A histidine, paired with a second one right beside it, marks one end of the binding site on this MarR-family DNA-binding transcriptional regulator from Dehalogenimonas. From there the site follows a helix of small polar and hydrophobic residues to a lysine, and spreads onto neighbouring strands.

The target sequence is: MIEDNQFPRVAETDLIFLLFRARQSIYRVSEHEASRCGVTLEQATVMRLIEANAEISIENICRIMIREHHTITSLIARMVKNGLVTVTKGARGKISLALTPKGDEILGKMNSTKNRGGGVSILSDLERRRLAHYLQKITKHALQEAGRLEDYDIPGGPGDKIPED

The starting design, a helical minibinder of 82 residues, is: DEDDEETDKVMDRLYDALDEISKSDDEELRKRANSLSSAVLYIYPVALRRGKAEGGSPQDAIYNILKEESEDNAELFKEIMS

Backbone model:
Amino acid sequence: MIEDNQFPRVAETDLIFLLFRARQSIYRVSEHEASRCGVTLEQATVMRLIEANAEISIENICRIMIREHHTITSLIARMVKNGLVTVTKGARGKISLALTPKGDEILGKMNSTKNRGGGVSILSDLERRRLAHYLQKITKHALQEAGRLEDYDIPGGPGDKIPED
Amino acid sequence: DEDDEETDKVMDRLYDALDEISKSDDEELRKRANSLSSAVLYIYPVALRRGKAEGGSPQDAIYNILKEESEDNAELFKEIMS
């Protein structure tokens, strides 16, 4: 018997292109806002991470951004030179990061634009929790295939648990 | 300023070498490199100020501060910049 297919299948390559398109469209908006404020998108991302978690570690930034340690320290060094971030020695030799008043002001300008949320605010809470799970699942698999899971995994982070419906 | 330019060159050389180390299979070497790059972040502004005041090079100033705080970081920095 020929089965009726009421729902079109989504090929793996189609899903990869959808992920790319979603990323590109969201990043295009975010990049525009960062540029208007005189910072790069990567600088804006680091500033948001510092704001969201006081004294976030360089290691956590690397894990979240999936970037090599020296890439992140180089980026931060430039942000220090430009007066956006301060770096101090914390307990047991750990690096402490904080936004300067200039960094806070720039971040406040970016957050005050009408185009906040980058399109994901159109999803319901359940849809966001489910999507986070799928994205984390894909990310962990890709990191494992690259042999980098221990370098960049965020155990217990957003999407690790299957949302209840 | 020319002193800022020399400092930028030192930092560029350091980050180029760290990029090569990141490709290494030697996990212990990668951990040492990460420790060094973190330490240089907070040492760099102090080293630049000392270099200008004392007339030494930025590279020597960074090395001297690293040696005071961590022999391992100082040794790796010296090896990288040699």

All structures and outcomes here are computed rather than measured, so real binding may differ. Each step modifies the best design so far, called the baseline.

## Step 1: L41Y and E69T

Together, L41Y and E69T are predicted to render the binder far less potent. In the baseline, Leu41 on binder helix 2 rests against the target's Thr73, Ile76 and Ala77, while Glu69 on helix 3 forms a salt bridge with target Lys89. The variant has no reliable bound arrangement, so the effects of added bulk and lost charge cannot be separated.

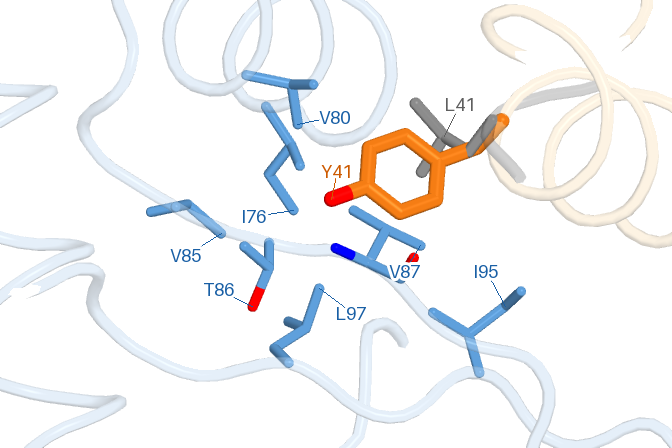
L41Y laid onto the earlier pose, with the old side chain gray, the new one orange and target residues, including Ile76, Val80 and Val87, blue. Only one of the repeated predictions is pictured each time, with dashes for its possible hydrogen bonds; the text follows the consensus of the predictions, so the two can differ.

## Step 2: D19G

D19G probably gives a better binder, by prediction, and is kept. Asp19 on binder helix 1 lay against target His70 and hydrogen-bonded to it, whereas glycine hardly reaches it. Binder Leu18 also leaves His70, but Leu41 gains target Ile58. Removing the side chain may let the binder settle in a way that outweighs the lost bond.

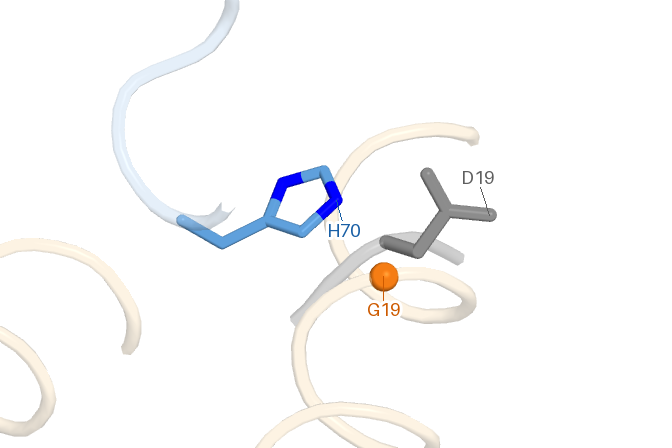
D19G beside target His70.

## Step 3: L41E

Introduce L41E and what you get is a steep decline in predicted binding. The binder's leucine sat among target Ile58, Thr73, Ile76 and Ala77; with glutamate, no convincing complex emerges. Burying a carboxylate on this largely nonpolar patch would likely cost it its water without supplying a countercharge.

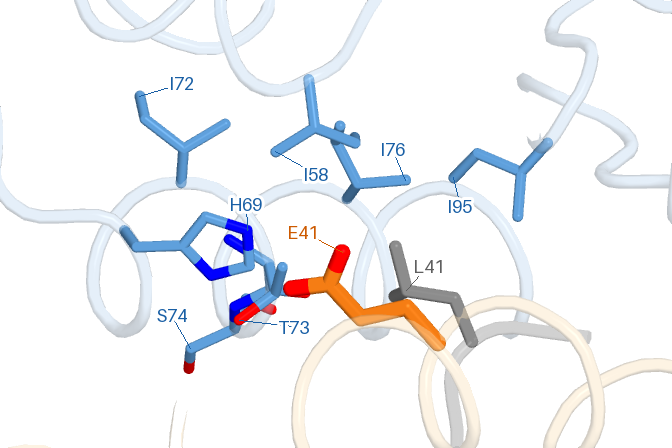
L41E laid onto the earlier pose, near target Ile58, Thr73 and Ile76.

## Step 4: P45A and S57T

P45A with S57T makes modelled binding stronger, and both carry forward. Pro45 on binder helix 2 only grazed target Val80, but alanine nestles against Val80 and Val87. Binder Leu41 trades target Ile58 for Val87, Tyr42 gains target Thr88, and Leu18 regains target His70.

Replacing proline plausibly allows a more regular helix. The binder's loop position 57 has no lasting contact either way, though neither substitution is tested alone.

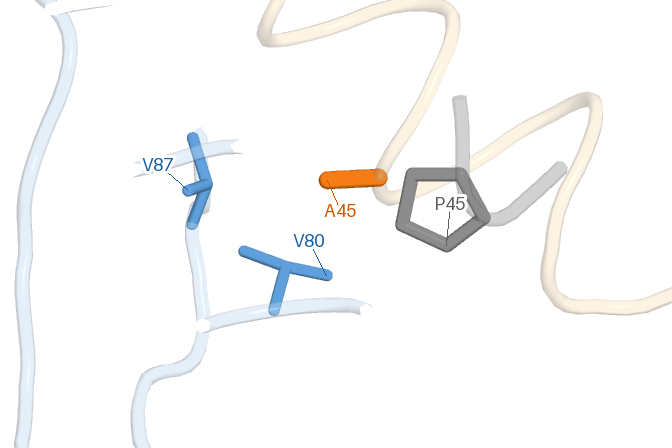
P45A with target Val80 and Val87.

## Step 5: N34H and L41I

The N34H and L41I variant is predicted to bind far worse than the baseline. Histidine at binder position 34 touches target His69, as asparagine did. Ile41 lacks leucine's contact with target Ala77, while binder Ala45 loses both target valines and Leu18 loses target His70.

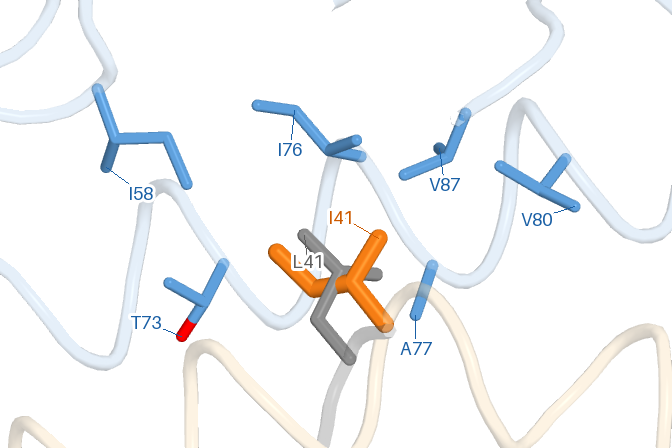
L41I among target Thr73, Ile76, Ala77 and Val87.

## Step 6: L41I

In silico, L41I alone should lower affinity. Isoleucine again holds target Thr73, Ile76 and Val87 but misses Ala77, and binder Ala45 and Leu18 part from target Val80 and His70, respectively. Branching next to the backbone seems to fit less well than leucine's shape. The decline is smaller than in step 5, suggesting that N34H added harm there.

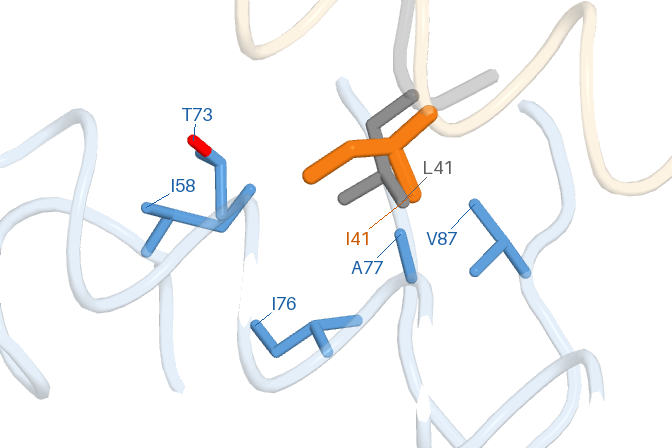
L41I with target Ile58, Thr73, Ile76, Ala77 and Val87.

## Step 7: D8A, S37N, L41F and A45G

D8A, S37N, L41F and A45G render the binder much less potent in the prediction. In the baseline, binder Asp8 pairs with target Lys81, Ser37 hydrogen-bonds to target His69 and touches Thr73, and Leu41 and Ala45 cover the hydrophobic patch. The variant cannot be placed with confidence, and no single substitution can be blamed.

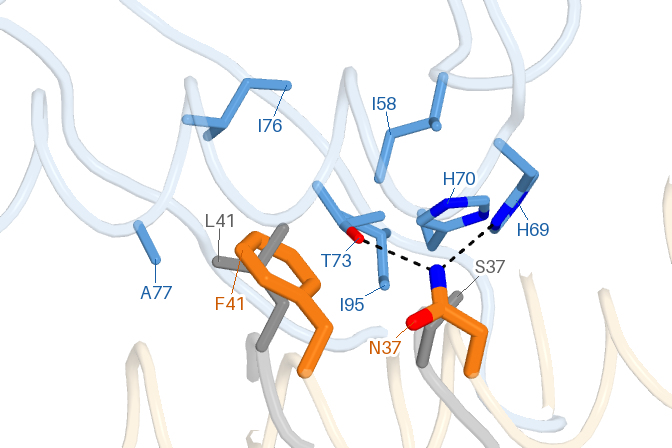
L41F and S37N near target His69, Thr73 and Ile76.

## Step 8: Y15R and E69Y

Y15R plus E69Y is computed to give a probably worse binder. Tyr15 on binder helix 1 leaned on target Thr73 and Ser74; arginine keeps only Ser74. Binder Tyr69, being neutral, cannot replace the salt bridge and merely brushes target Lys89. Binder Leu41 gains target Ile95, but Ser37 slips off target Thr73.

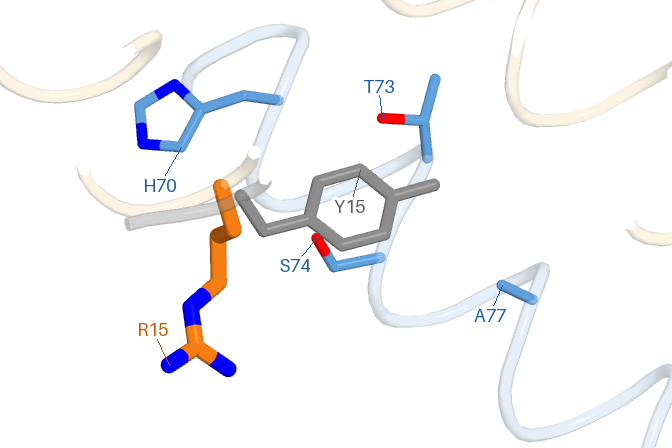
Y15R near target Thr73 and Ser74.

## Step 9: Y15S, S37G, V46E and Q59I

Introduce Y15S, S37G, V46E and Q59I and predicted binding improves, so all four join the baseline. Binder Ser15 exchanges tyrosine's packing for a hydrogen bond to target Ser74. Gly37 gives up the bond to target His69 and scarcely meets Thr73. Binder position 46 loses a faint contact with target Val87, and position 59 stays off the interface.

Meanwhile, binder Leu48 comes to rest on target Val80 and Lys81. Smaller side chains at 15 and 37 may permit this approach, but their contributions are not isolated.

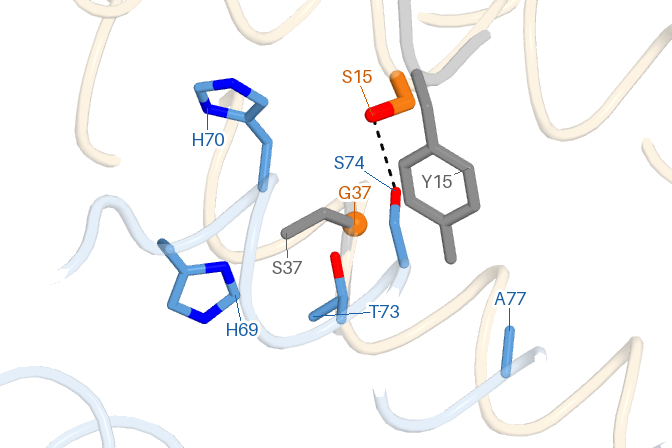
Y15S and S37G with target His69, Thr73 and Ser74.

## Step 10: N34Y

N34Y makes computed binding much weaker. Tyrosine still lies against target His69, but binder Ser38, one helical turn along, loses its hydrogen bond to that histidine. A bulky ring here may disturb the local geometry, which would also fit the apparent cost of N34H.

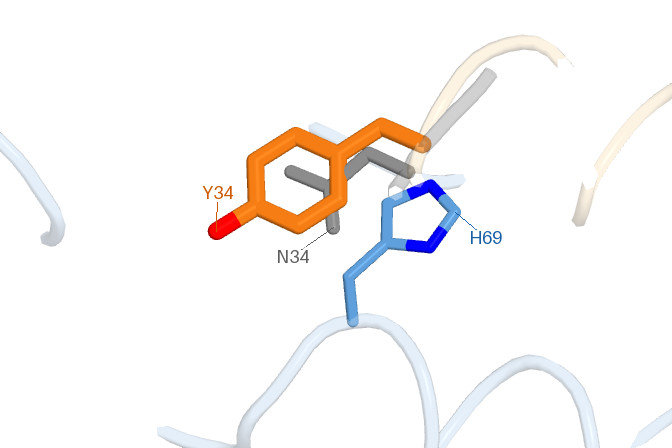
N34Y beside target His69.

## Step 11: L18A, N34S, Y42K and E46V

The variant with L18A, N34S, Y42K and E46V is expected to bind far worse than the baseline. Binder Leu18 and Asn34 touched target His70 and His69, respectively, Tyr42 spanned target Val87, Thr88, Lys89 and Ile95, and Glu46 had no stable partner. No dependable pose remains. Swapping a broad ring for a positive charge near Lys89 is one possible cause among several.

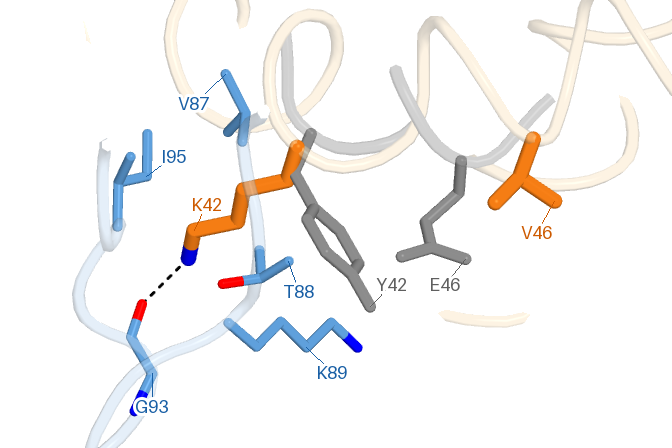
Y42K and E46V near target Val87, Lys89 and Ile95.

## Step 12: S38T and R50N

In silico, S38T with R50N should raise affinity, and both are retained. Binder Thr38 preserves serine's hydrogen bond to target His69 and adds packing against Ile95, plausibly through its extra methyl group. Binder position 50 makes no persistent contact before or after, but its neighbour Arg49 now hydrogen-bonds to the backbone of target Val87. Either substitution could contribute.

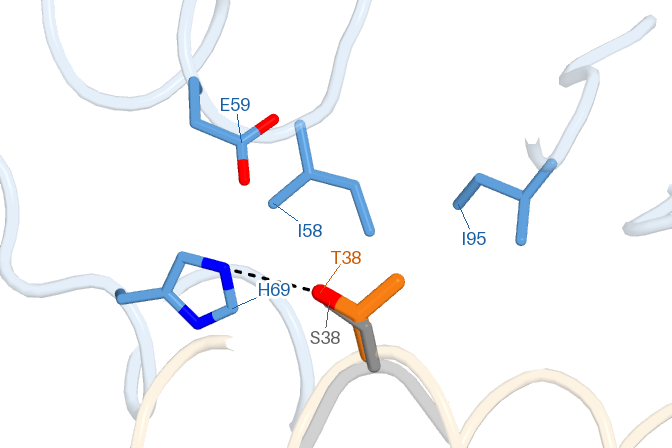
S38T with target His69 and Ile95.

## Step 13: L18F, A45V, L48I and E69A

L18F, A45V, L48I and E69A are predicted to leave the binder far less potent. Binder Phe18 meets target His70 more fully than leucine did, and Val45 keeps both target valines. However, Ile48 largely withdraws from target Val80 and Lys81, and Ala69 forfeits the bridge to target Lys89.

Binder Leu41 also loses target Thr73 and Val87, and Asp8 its packing against target Lys81. The newly branched side chains may unseat helix 2.

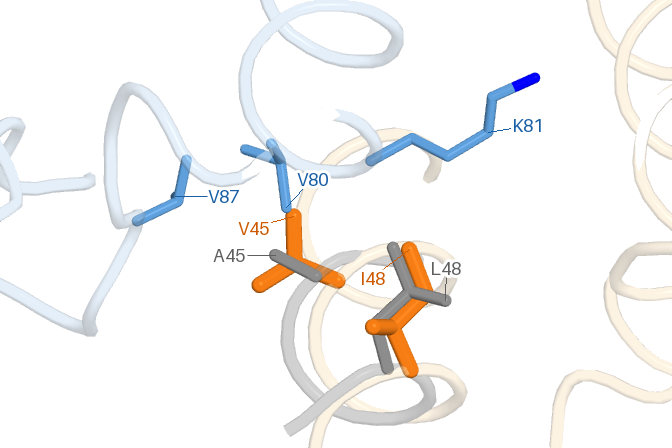
A45V and L48I with target Val80, Lys81 and Val87.

## Step 14: D8E and G19S

D8E with G19S is probably neutral for predicted binding, and the baseline stands. Binder Glu8 reproduces aspartate's packing and salt bridge with target Lys81, suggesting that either acid serves. Ser19 gains packing and a hydrogen bond with target His70, yet the pair brings no net benefit.

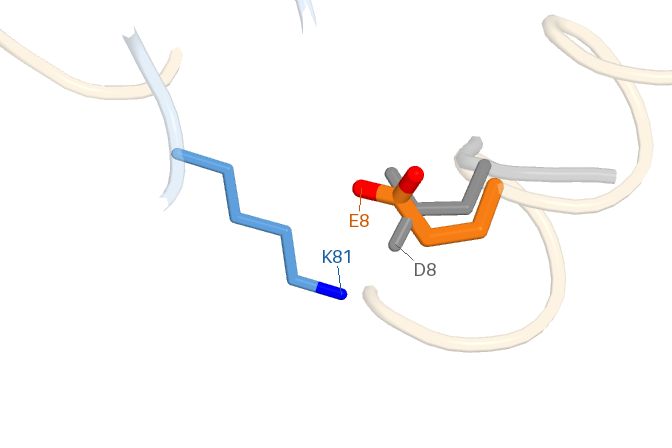
D8E beside target Lys81.

## Step 15: S15N and Y44I

Introduce S15N and Y44I and modelled binding declines. Binder Ser15 by now only skims target His70 and Ser74, and asparagine adds just a glancing contact with Thr71. On binder helix 2, Ile44 loses the contact tyrosine made with target Ala77, perhaps for lack of reach. Binder Asp8 also stops packing against target Lys81.

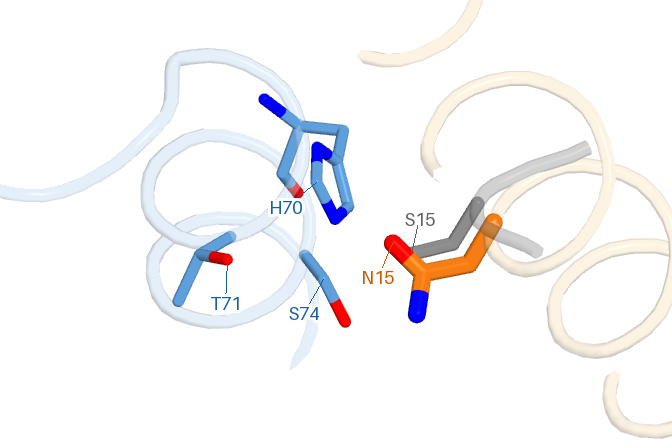
S15N near target His70, Thr71 and Ser74.

## Step 16: Y44E and E69Y

Y44E and E69Y make predicted binding much weaker. Binder Glu44 leaves target Ala77 and only brushes Lys81, forming no salt bridge despite the opposite charges. Tyr69 loses the pairing with target Lys89, and Asp8 again sheds its packing against target Lys81. The losses at 44 and 69 may compound each other.

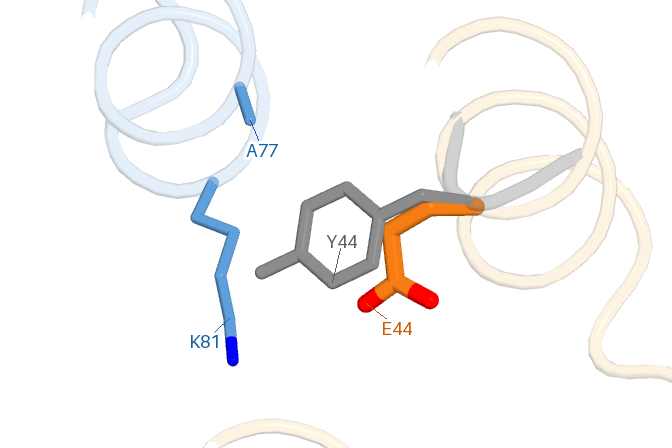
Y44E with target Ala77 and Lys81.

## Step 17: D8E and L41G

The D8E and L41G variant is computed to bind far worse than the baseline. Binder Glu8 bridges to target Arg78 as well as Lys81, but Gly41 has no side chain to cover leucine's patch. Binder Thr38 loses target Ile95, and Tyr42 shifts from target Thr88 and Lys89 to Ile58 and Leu97. Since D8E appeared tolerated in step 14, L41G is the likelier cause.

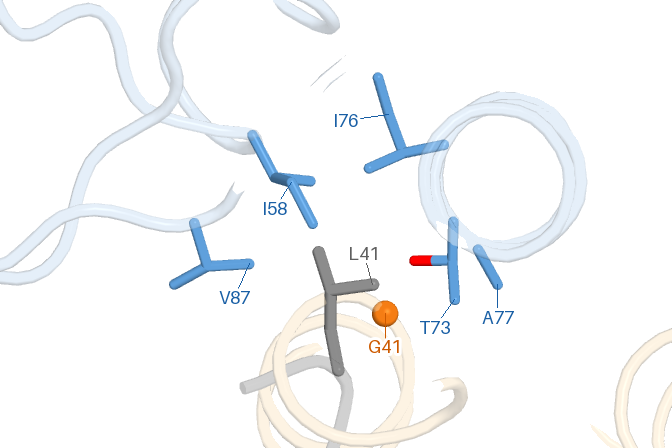
L41G among target Thr73, Ile76, Ala77 and Val87.

## What this target wants

The best design comes from step 12 and is predicted to bind far better than the start, with a confidently modelled interface. It carries Y15S, D19G, S37G, S38T, P45A, V46E, R50N, S57T and Q59I.

Its sequence is: DEDDEETDKVMDRLSDALGEISKSDDEELRKRANSLGTAVLYIYAEALRNGKAEGGTPIDAIYNILKEESEDNAELFKEIMS

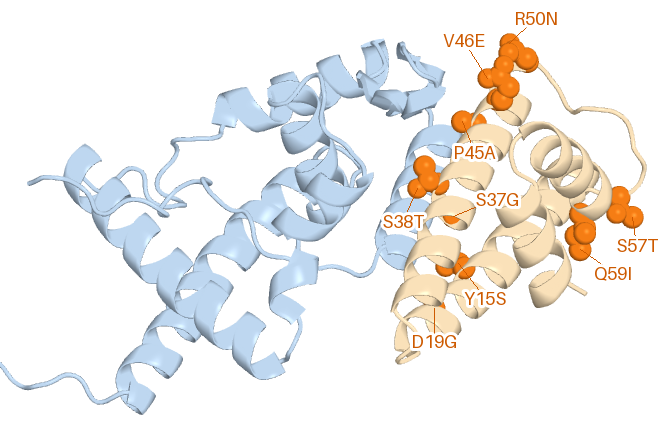
The final complex, with the target pale blue, the binder pale orange and side chains that differ from the start as orange spheres.

The predictions favor an interface carried by binder helix 2 and centred on Leu41, which covers target Thr73, Ile76, Ala77 and Val87. Around it they favor a small Ala45 against target Val80 and Val87, Leu48 against target Val80 and Lys81, and tyrosines at 42 and 44 against the target's strand and Ala77, respectively.

At the edges, they favor a compact Asn34 and a hydrogen-bonding Thr38 at target His69, Arg49 at the backbone of target Val87, and acids at binder positions 8 and 69 facing target Lys81 and Lys89. Small residues appear to suit binder positions 15, 19 and 37, and a hydrogen bond to target His70 seems dispensable.

The predictions argue most directly against replacing Leu41, even with isoleucine, and against a bulky ring at 34. Losing either tyrosine, removing the acid at 69, or branching close to the backbone at 45 and 48 also looks unfavorable, though that evidence comes only from combined substitutions.